# Mutating a minibinder against a cell wall hydrolase

The target was the cell wall hydrolase of Glaesserella parasuis.

Target sequence: MQNISFTEQILYHAKRSEPHESCGFVVSKGGELRYFPCENVAVDPINHFEISPDDWIRAESVGEIVAVVHSHPDSENEKGLPYLSTADRECQVRLNLPFWLACSGKLQKFRPI

Starting binder: SKEELVKIIEDFLENIKKALPGYEEAPEVFLEKVRNGEDAEKIYEKIVRVYGMIPELIEQFEKDAEKILAEMAAQ

In silico complex, binder last:
């Protein structure tokens, strides 16, 4: 665990969370980026993600939040969609933060519009 | 007034603690900021941001606070 990069930690969390969407934050402390994994508290965690306000506060105690991260898991019949949904974009507008998306073993970064 | 905004913030935070046991950490952090005399407008902005992934929890709170903020800006 200590010897893997923070981006590998994101992808590991996404994989082990399947079939649920994983979520968390990228935080910056002393110029170093770290992954803060969060529990997905959505009512329907297969199709949606939500991070509790408590986890937001806990992540901020570690460092500056620089991105929200979530995953789109694969299913038996199709790959996860490699783009932000309309709902994801609406959330991103409210938060005014980059969103990183873990999908099919790859990590994509989306800046706020 | 700022006093009205503080009261609305305090009431919201106490209601969240009662309504959502087990999710009391965020409201306690904000209540501490209120007790320390931090700027109520800044506390409000932070609450809206922190609860931004679950906006239905703050819908009425936002309506009440924005009305007061608009009245303050008109003065």

All structures and binding effects described here came from computation, not measurement.

## 1. R49→K/P55→Y

In the starting binder, our first reference, R49 on helix 3 hydrogen-bonded to the backbone of target L95, and P55 on helix 4 grazed target R94. On this prediction, R49→K/P55→Y would make binding much weaker. No reliable complex emerged. Lysine may have fallen short of that backbone, or tyrosine may have crowded R94.

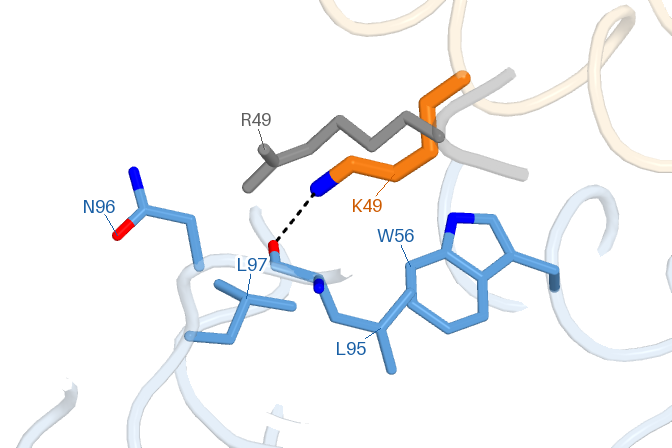
R49→K, with the old side chain gray, the new one orange, and target W56, L95, N96 and L97 blue. Here and below, any dashes link polar atoms that lie close in one sampled model; some don't hold up in repeat predictions, and the text doesn't count them.

## 2. Y23→W/A26→I

The binder's loop residue Y23 lay against target S52 and D54, while A26 on helix 2 touched target P53 and hydrogen-bonded through its backbone to D54. In the Y23→W/A26→I variant, the predicted hold on the target was far weaker. The binder could not be placed with confidence, perhaps because larger side chains kept its backbone away from D54.

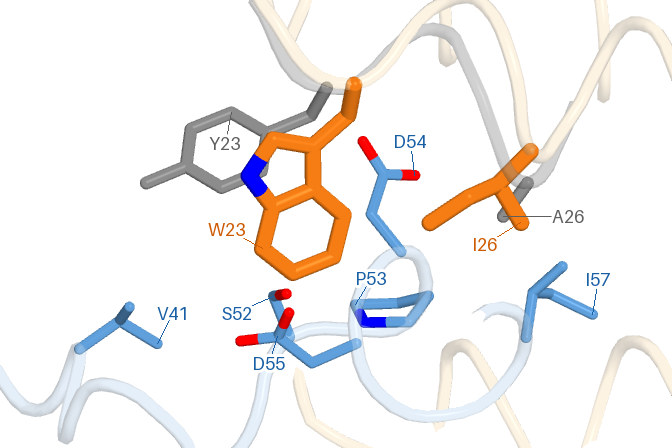
Y23→W/A26→I overlaid on the reference pose, near target S52, P53, D54 and I57.

## 3. E24→P/I54→Q

Binder E24 on helix 2 only brushed target D54, and I54, in the loop after helix 3, skimmed target E50, I51 and P53. With E24→P/I54→Q, binding was predicted to improve greatly, and this design became the reference.

Q54 now rested against target E50, hydrogen-bonding to it and to the backbone of target I51, while P24 remained marginal. Elsewhere, binder Y23, K46 and R49 gained packing against target P53, E60 and L97, respectively, and binder E56 no longer sat near the like charge of E50. Glutamine plausibly satisfied polar groups that isoleucine could not, and proline may have steadied the start of helix 2, but neither was tested alone.

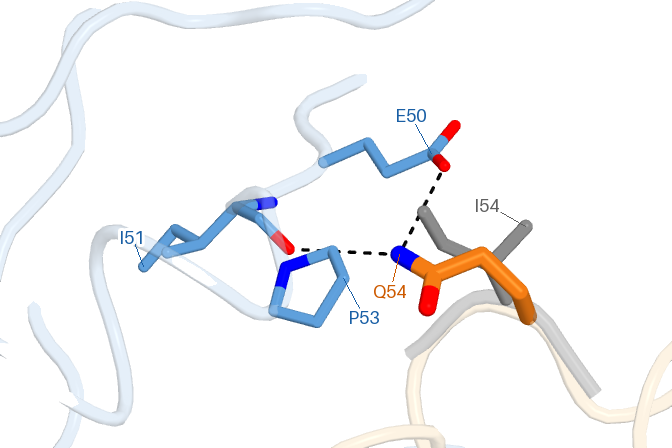
I54→Q beside target E50, I51 and P53.

## 4. P24→K/A26→H

On helix 2, the newly installed P24 lightly touched target D54, and A26 sat against target P53 with its backbone bonded to D54. As modelled, P24→K/A26→H would weaken binding sharply. There was no dependable pose to inspect. Histidine may have been too large for the alanine's place, or losing proline may have loosened the helix start.

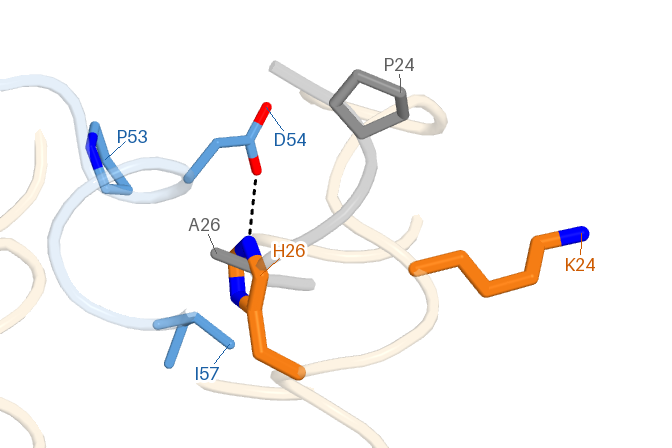
P24→K/A26→H beside target P53, D54 and I57.

## 5. Y23→M/Y51→T

The binder's loop tyrosine, Y23, covered target S52, P53 and D54, and Y51 met the same proline from helix 3. The Y23→M/Y51→T variant had a much weaker computed grip, and no convincing bound arrangement. Aromatic rings stack well against proline, so removing both could have left P53 poorly covered.

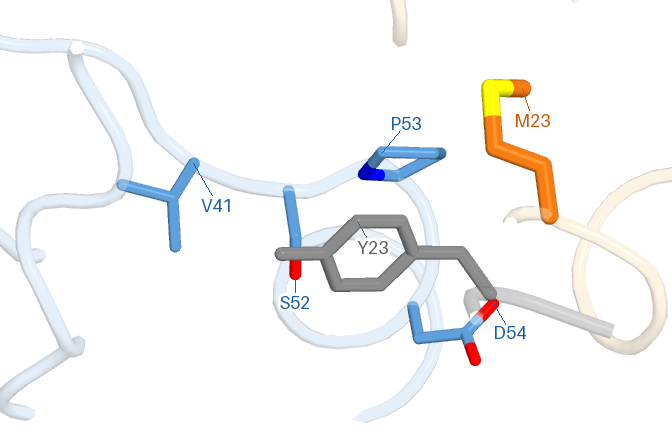
Y23→M superimposed on the reference pose, with target V41, S52, P53 and D54.

## 6. L20→F/P24→D

Binder L20, in the loop before helix 2, just reached target P53, and P24 just reached target D54. If L20→F/P24→D were made, binding would be expected to suffer badly. F20 found no consistent partner, while D24 put a negative charge beside D54. Binder Y23 and K46 also lost their packing against target D54 and E60, respectively. Repulsion was a reasonable suspect, consistent with the predicted gain when E24 was replaced in design 3.

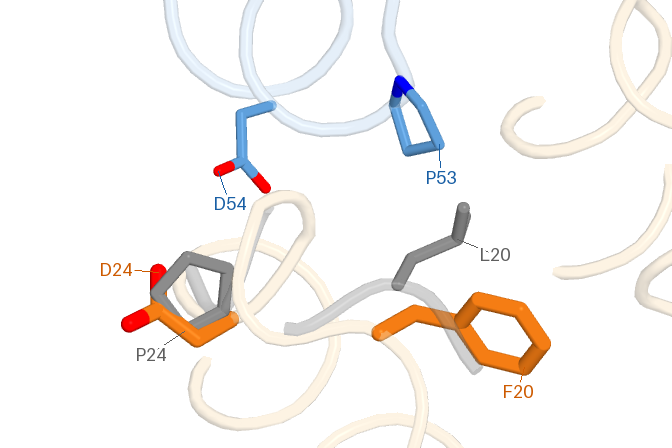
L20→F/P24→D near target P53 and D54.

## 7. Y23→H/Y51→F

Both mutations kept a ring, at binder Y23 over target S52, P53 and D54, and at binder Y51 against P53. The prediction was that Y23→H/Y51→F would make binding far weaker. No trustworthy complex resulted. Rings alone were apparently insufficient: histidine's smaller, more polar face or the loss of either hydroxyl might have mattered.

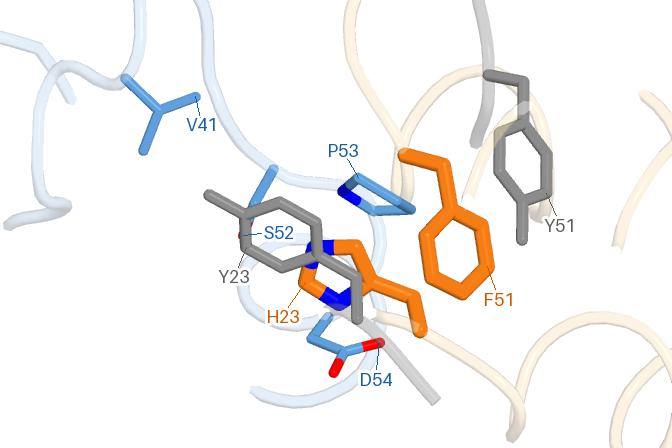
Y23→H/Y51→F laid over the reference pose, with target V41, S52, P53 and D54.

## 8. V50→W/M53→V

V50 on binder helix 3 contacted target P53 and W56, and M53 in the following loop nestled among target F49, E50, I51, W56, V68 and L95. In the V50→W/M53→V variant, the modelled hold was much weaker. The binder's placement became uncertain. Tryptophan probably overfilled its site, and short, branched valine may have failed to fill the largely hydrophobic pocket that flexible methionine occupied.

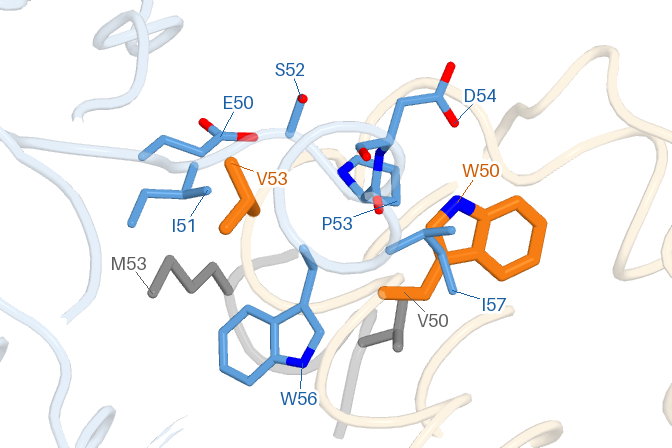
V50→W/M53→V overlaid on the reference pose, near target E50, I51, P53, W56 and I57.

## 9. P55→S/E56→N

At the start of binder helix 4, P55 leaned on target R94, and E56 had no persistent target contact. With P55→S/E56→N, binding was expected to improve, and this design became the reference. S55 still lay against R94 and N56 had no regular partner, so the contacts did not explain the gain. Removing a negative charge in the neighbourhood of target E50 was one possibility.

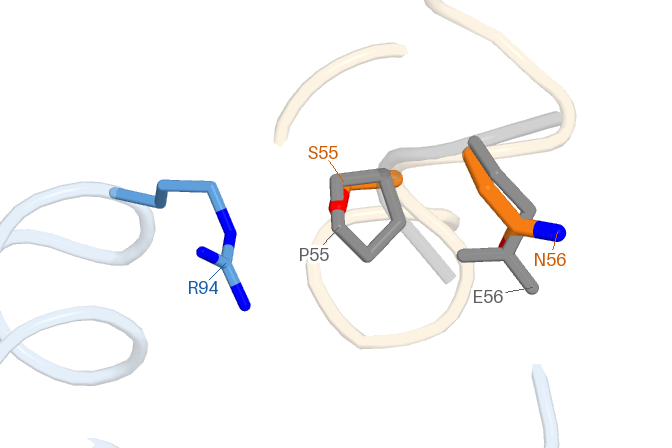
P55→S/E56→N with target R94.

## 10. R35→K/Q60→E

Neither R35 on binder helix 2 nor Q60 on helix 4 consistently reached the target. On this prediction, R35→K/Q60→E would leave binding about the same. The replacements also stayed clear of the target, which probably explained their neutrality, and they were not kept.

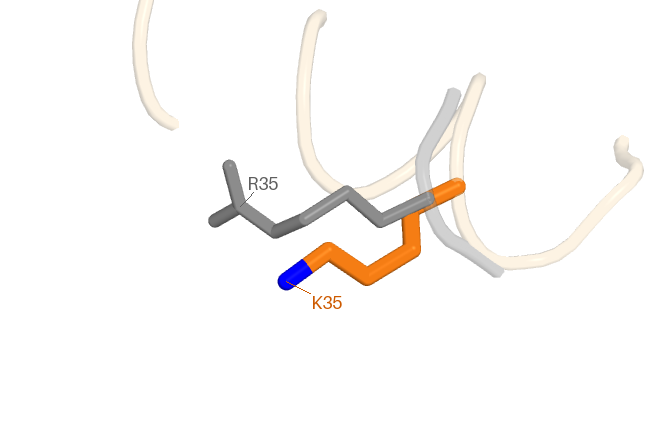
R35→K, with no target residue near enough to draw.

## 11. F30→I/I47→V

F30 on binder helix 2 touched target I57, whereas I47 on helix 3 made no lasting target contact. The F30→I/I47→V variant's predicted hold was essentially unchanged, and the reference stood. I30 lost I57 and binder M53 lost target L95, but binder V48 and I58 settled against target R94, with which binder E59 formed a salt bridge. These gains may have offset the losses.

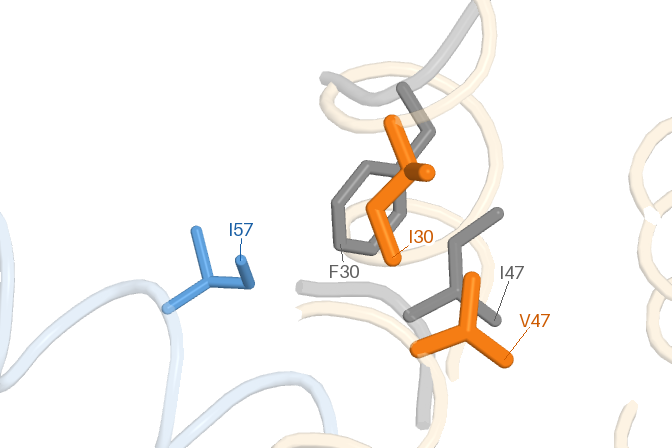
F30→I/I47→V with target I57.

## 12. E25→I/R49→Y

E25 on binder helix 2 formed a salt bridge with target R58 and, despite their like charges, lay against target D54, bonding to it through the binder's backbone. Binder R49 by now rested on target W56 and L97. Were E25→I/R49→Y made, predicted binding would be severely compromised. No credible pose was found. Isoleucine could not have kept the salt bridge, and a rigid ring may have fitted poorly where arginine had lain.

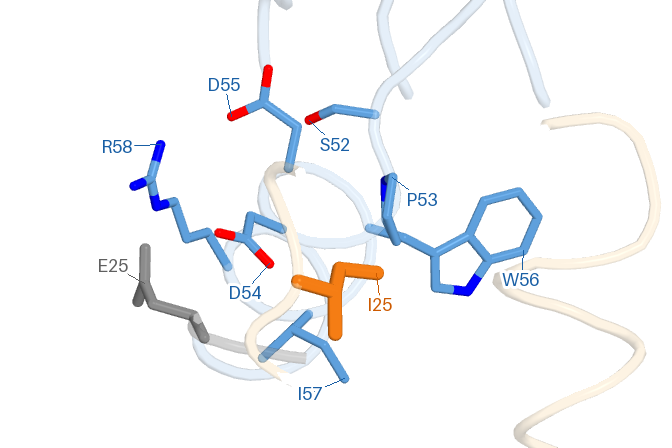
E25→I superimposed on the reference pose, near target P53, D54, I57 and R58.

## 13. R49→L/Y51→L

On binder helix 3, R49 lay across target W56 and L97, and Y51 abutted target P53. By computation, R49→L/Y51→L would greatly weaken binding. The bound geometry was unresolved. Although these partners were hydrophobic, leucine may have lacked the arginine's reach or the tyrosine's flat face and hydroxyl.

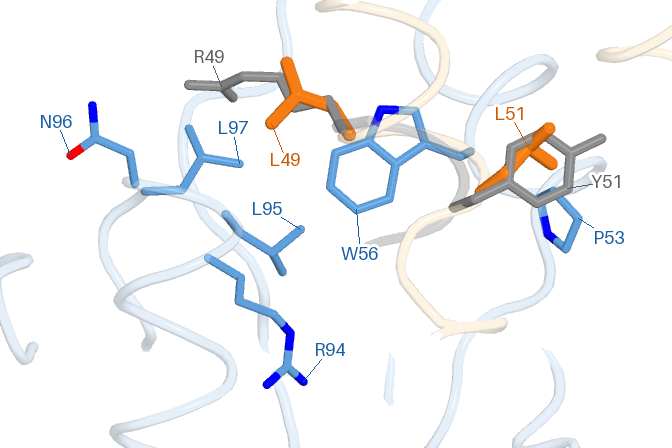
R49→L/Y51→L laid over the reference pose, near target P53, W56, L95 and L97.

## 14. Y23→T/R49→E

Binder Y23 spanned target S52 to D54, while binder R49 covered target W56 and L97. In the Y23→T/R49→E variant, the expected grip was far weaker, with no well-defined complex. Threonine offered much less packing surface than tyrosine, and glutamate may have been unwelcome facing a target helix that carried D54 and E60.

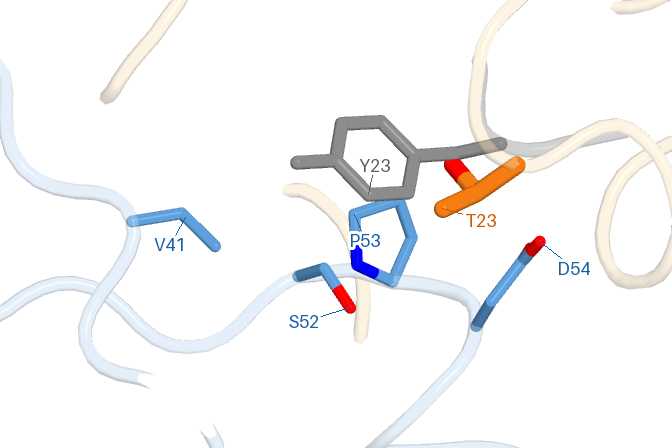
Y23→T overlaid on the reference pose, with target V41, S52, P53 and D54.

## 15. Y23→F/A26→L

Binder Y23 and A26 both met target P53 and D54, and the tyrosine also touched target S52. With Y23→F/A26→L, binding was predicted to be heavily impaired. F23 retained only D54, while L26 contacted P53 and target I57 but lost the backbone hydrogen bond to D54. Binder E25 also let go of D54. New packing of binder V48 against target R94, and binder M53 against target F25 and W56, did not compensate. Bulk at position 26 may have pushed helix 2 away, as designs 2 and 4 also suggested, though the missing hydroxyl could have contributed.

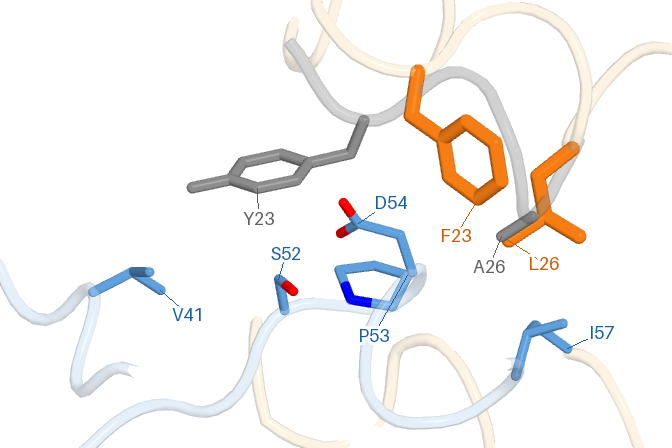
Y23→F/A26→L beside target S52, P53, D54 and I57.

## 16. R49→P/Y51→F

This design returned to helix 3, where R49 contacted target W56 and L97 and Y51 contacted target P53. As modelled, R49→P/Y51→F would make binding much weaker. P49 touched target W56 and L95, and F51 kept P53. Binder V29 lost target I57, although binder Q54 gained P53, and binder I58 and E62 met target R94 through packing and a salt bridge, respectively. Proline may have distorted the helix, but Y51→F, shared with design 7, was also a suspect.

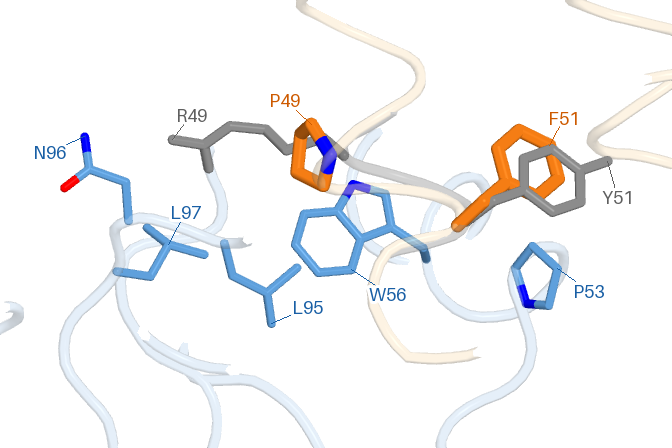
R49→P/Y51→F near target P53, W56, L95 and L97.

## 17. E25→N/R49→M

Binder E25 engaged target D54 and R58, and binder R49 lay on target W56 and L97. The E25→N/R49→M variant's computed hold was far weaker. N25 kept the backbone bond to D54, added a hydrogen bond to it and removed the like-charge pairing, but lost the R58 salt bridge. M49 retained only W56. Binder V50 lost target I57, while binder I58 and E62 again picked up target R94. The lost salt bridge, the lost arginine, or both probably outweighed the gains.

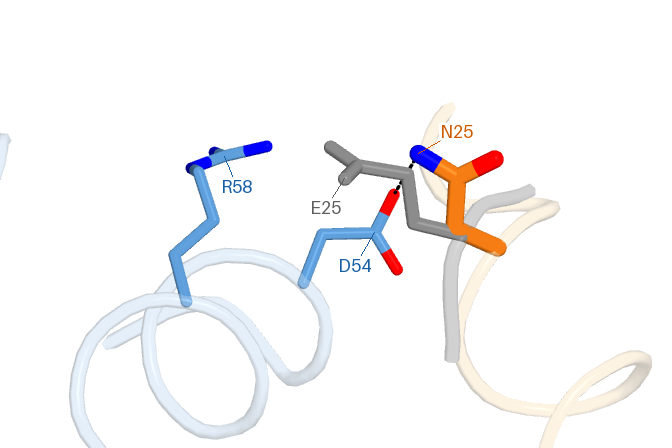
E25→N beside target D54 and R58.

## The final design and what the target favored

Design 9 was the best overall, carrying E24→P/I54→Q/P55→S/E56→N. It had a confidently modelled interface and was predicted to bind far better than the starting binder.

Final sequence: SKEELVKIIEDFLENIKKALPGYPEAPEVFLEKVRNGEDAEKIYEKIVRVYGMQSNLIEQFEKDAEKILAEMAAQ

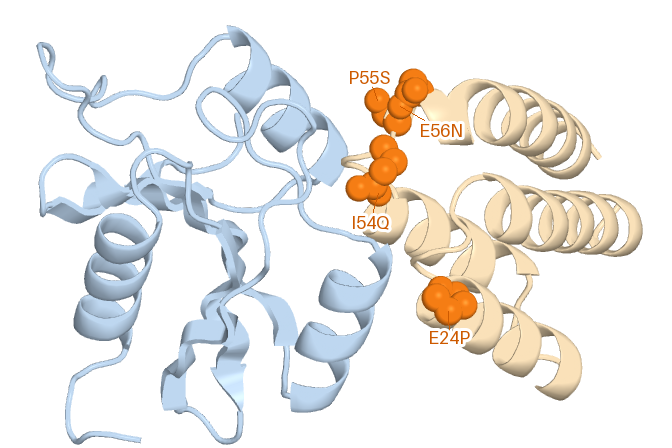
The final complex, with the target pale blue, the binder pale orange and the mutated side chains as orange spheres.

The predictions favored a close fit around target P53 and D54: tyrosines at binder positions 23 and 51, a small alanine at 26, and a glutamate at 25 pairing with target R58, with the backbone at 25 and 26 bonded to D54. Along the same target helix, binder V29 and V50 covered I57, binder K46 paired with E60, and the long R49 side chain bridged target W56 and L97. In the following binder loop, G52 bonded to target R94, methionine at 53 filled the hydrophobic pocket, and glutamine at 54 supplied hydrogen bonds to target E50 and I51. Proline at 24 and small, neutral polar residues at 55 and 56 accompanied the predicted gains, while positions 30, 35, 47 and 60 tolerated the replacements tried.

Because mutations came in pairs, these individual preferences remained inferences. The predictions disfavored designs that added bulk at binder position 26 or 50, shortened M53, put an acid at 24, or replaced Y23, E25, R49 or Y51, even with a close chemical relative.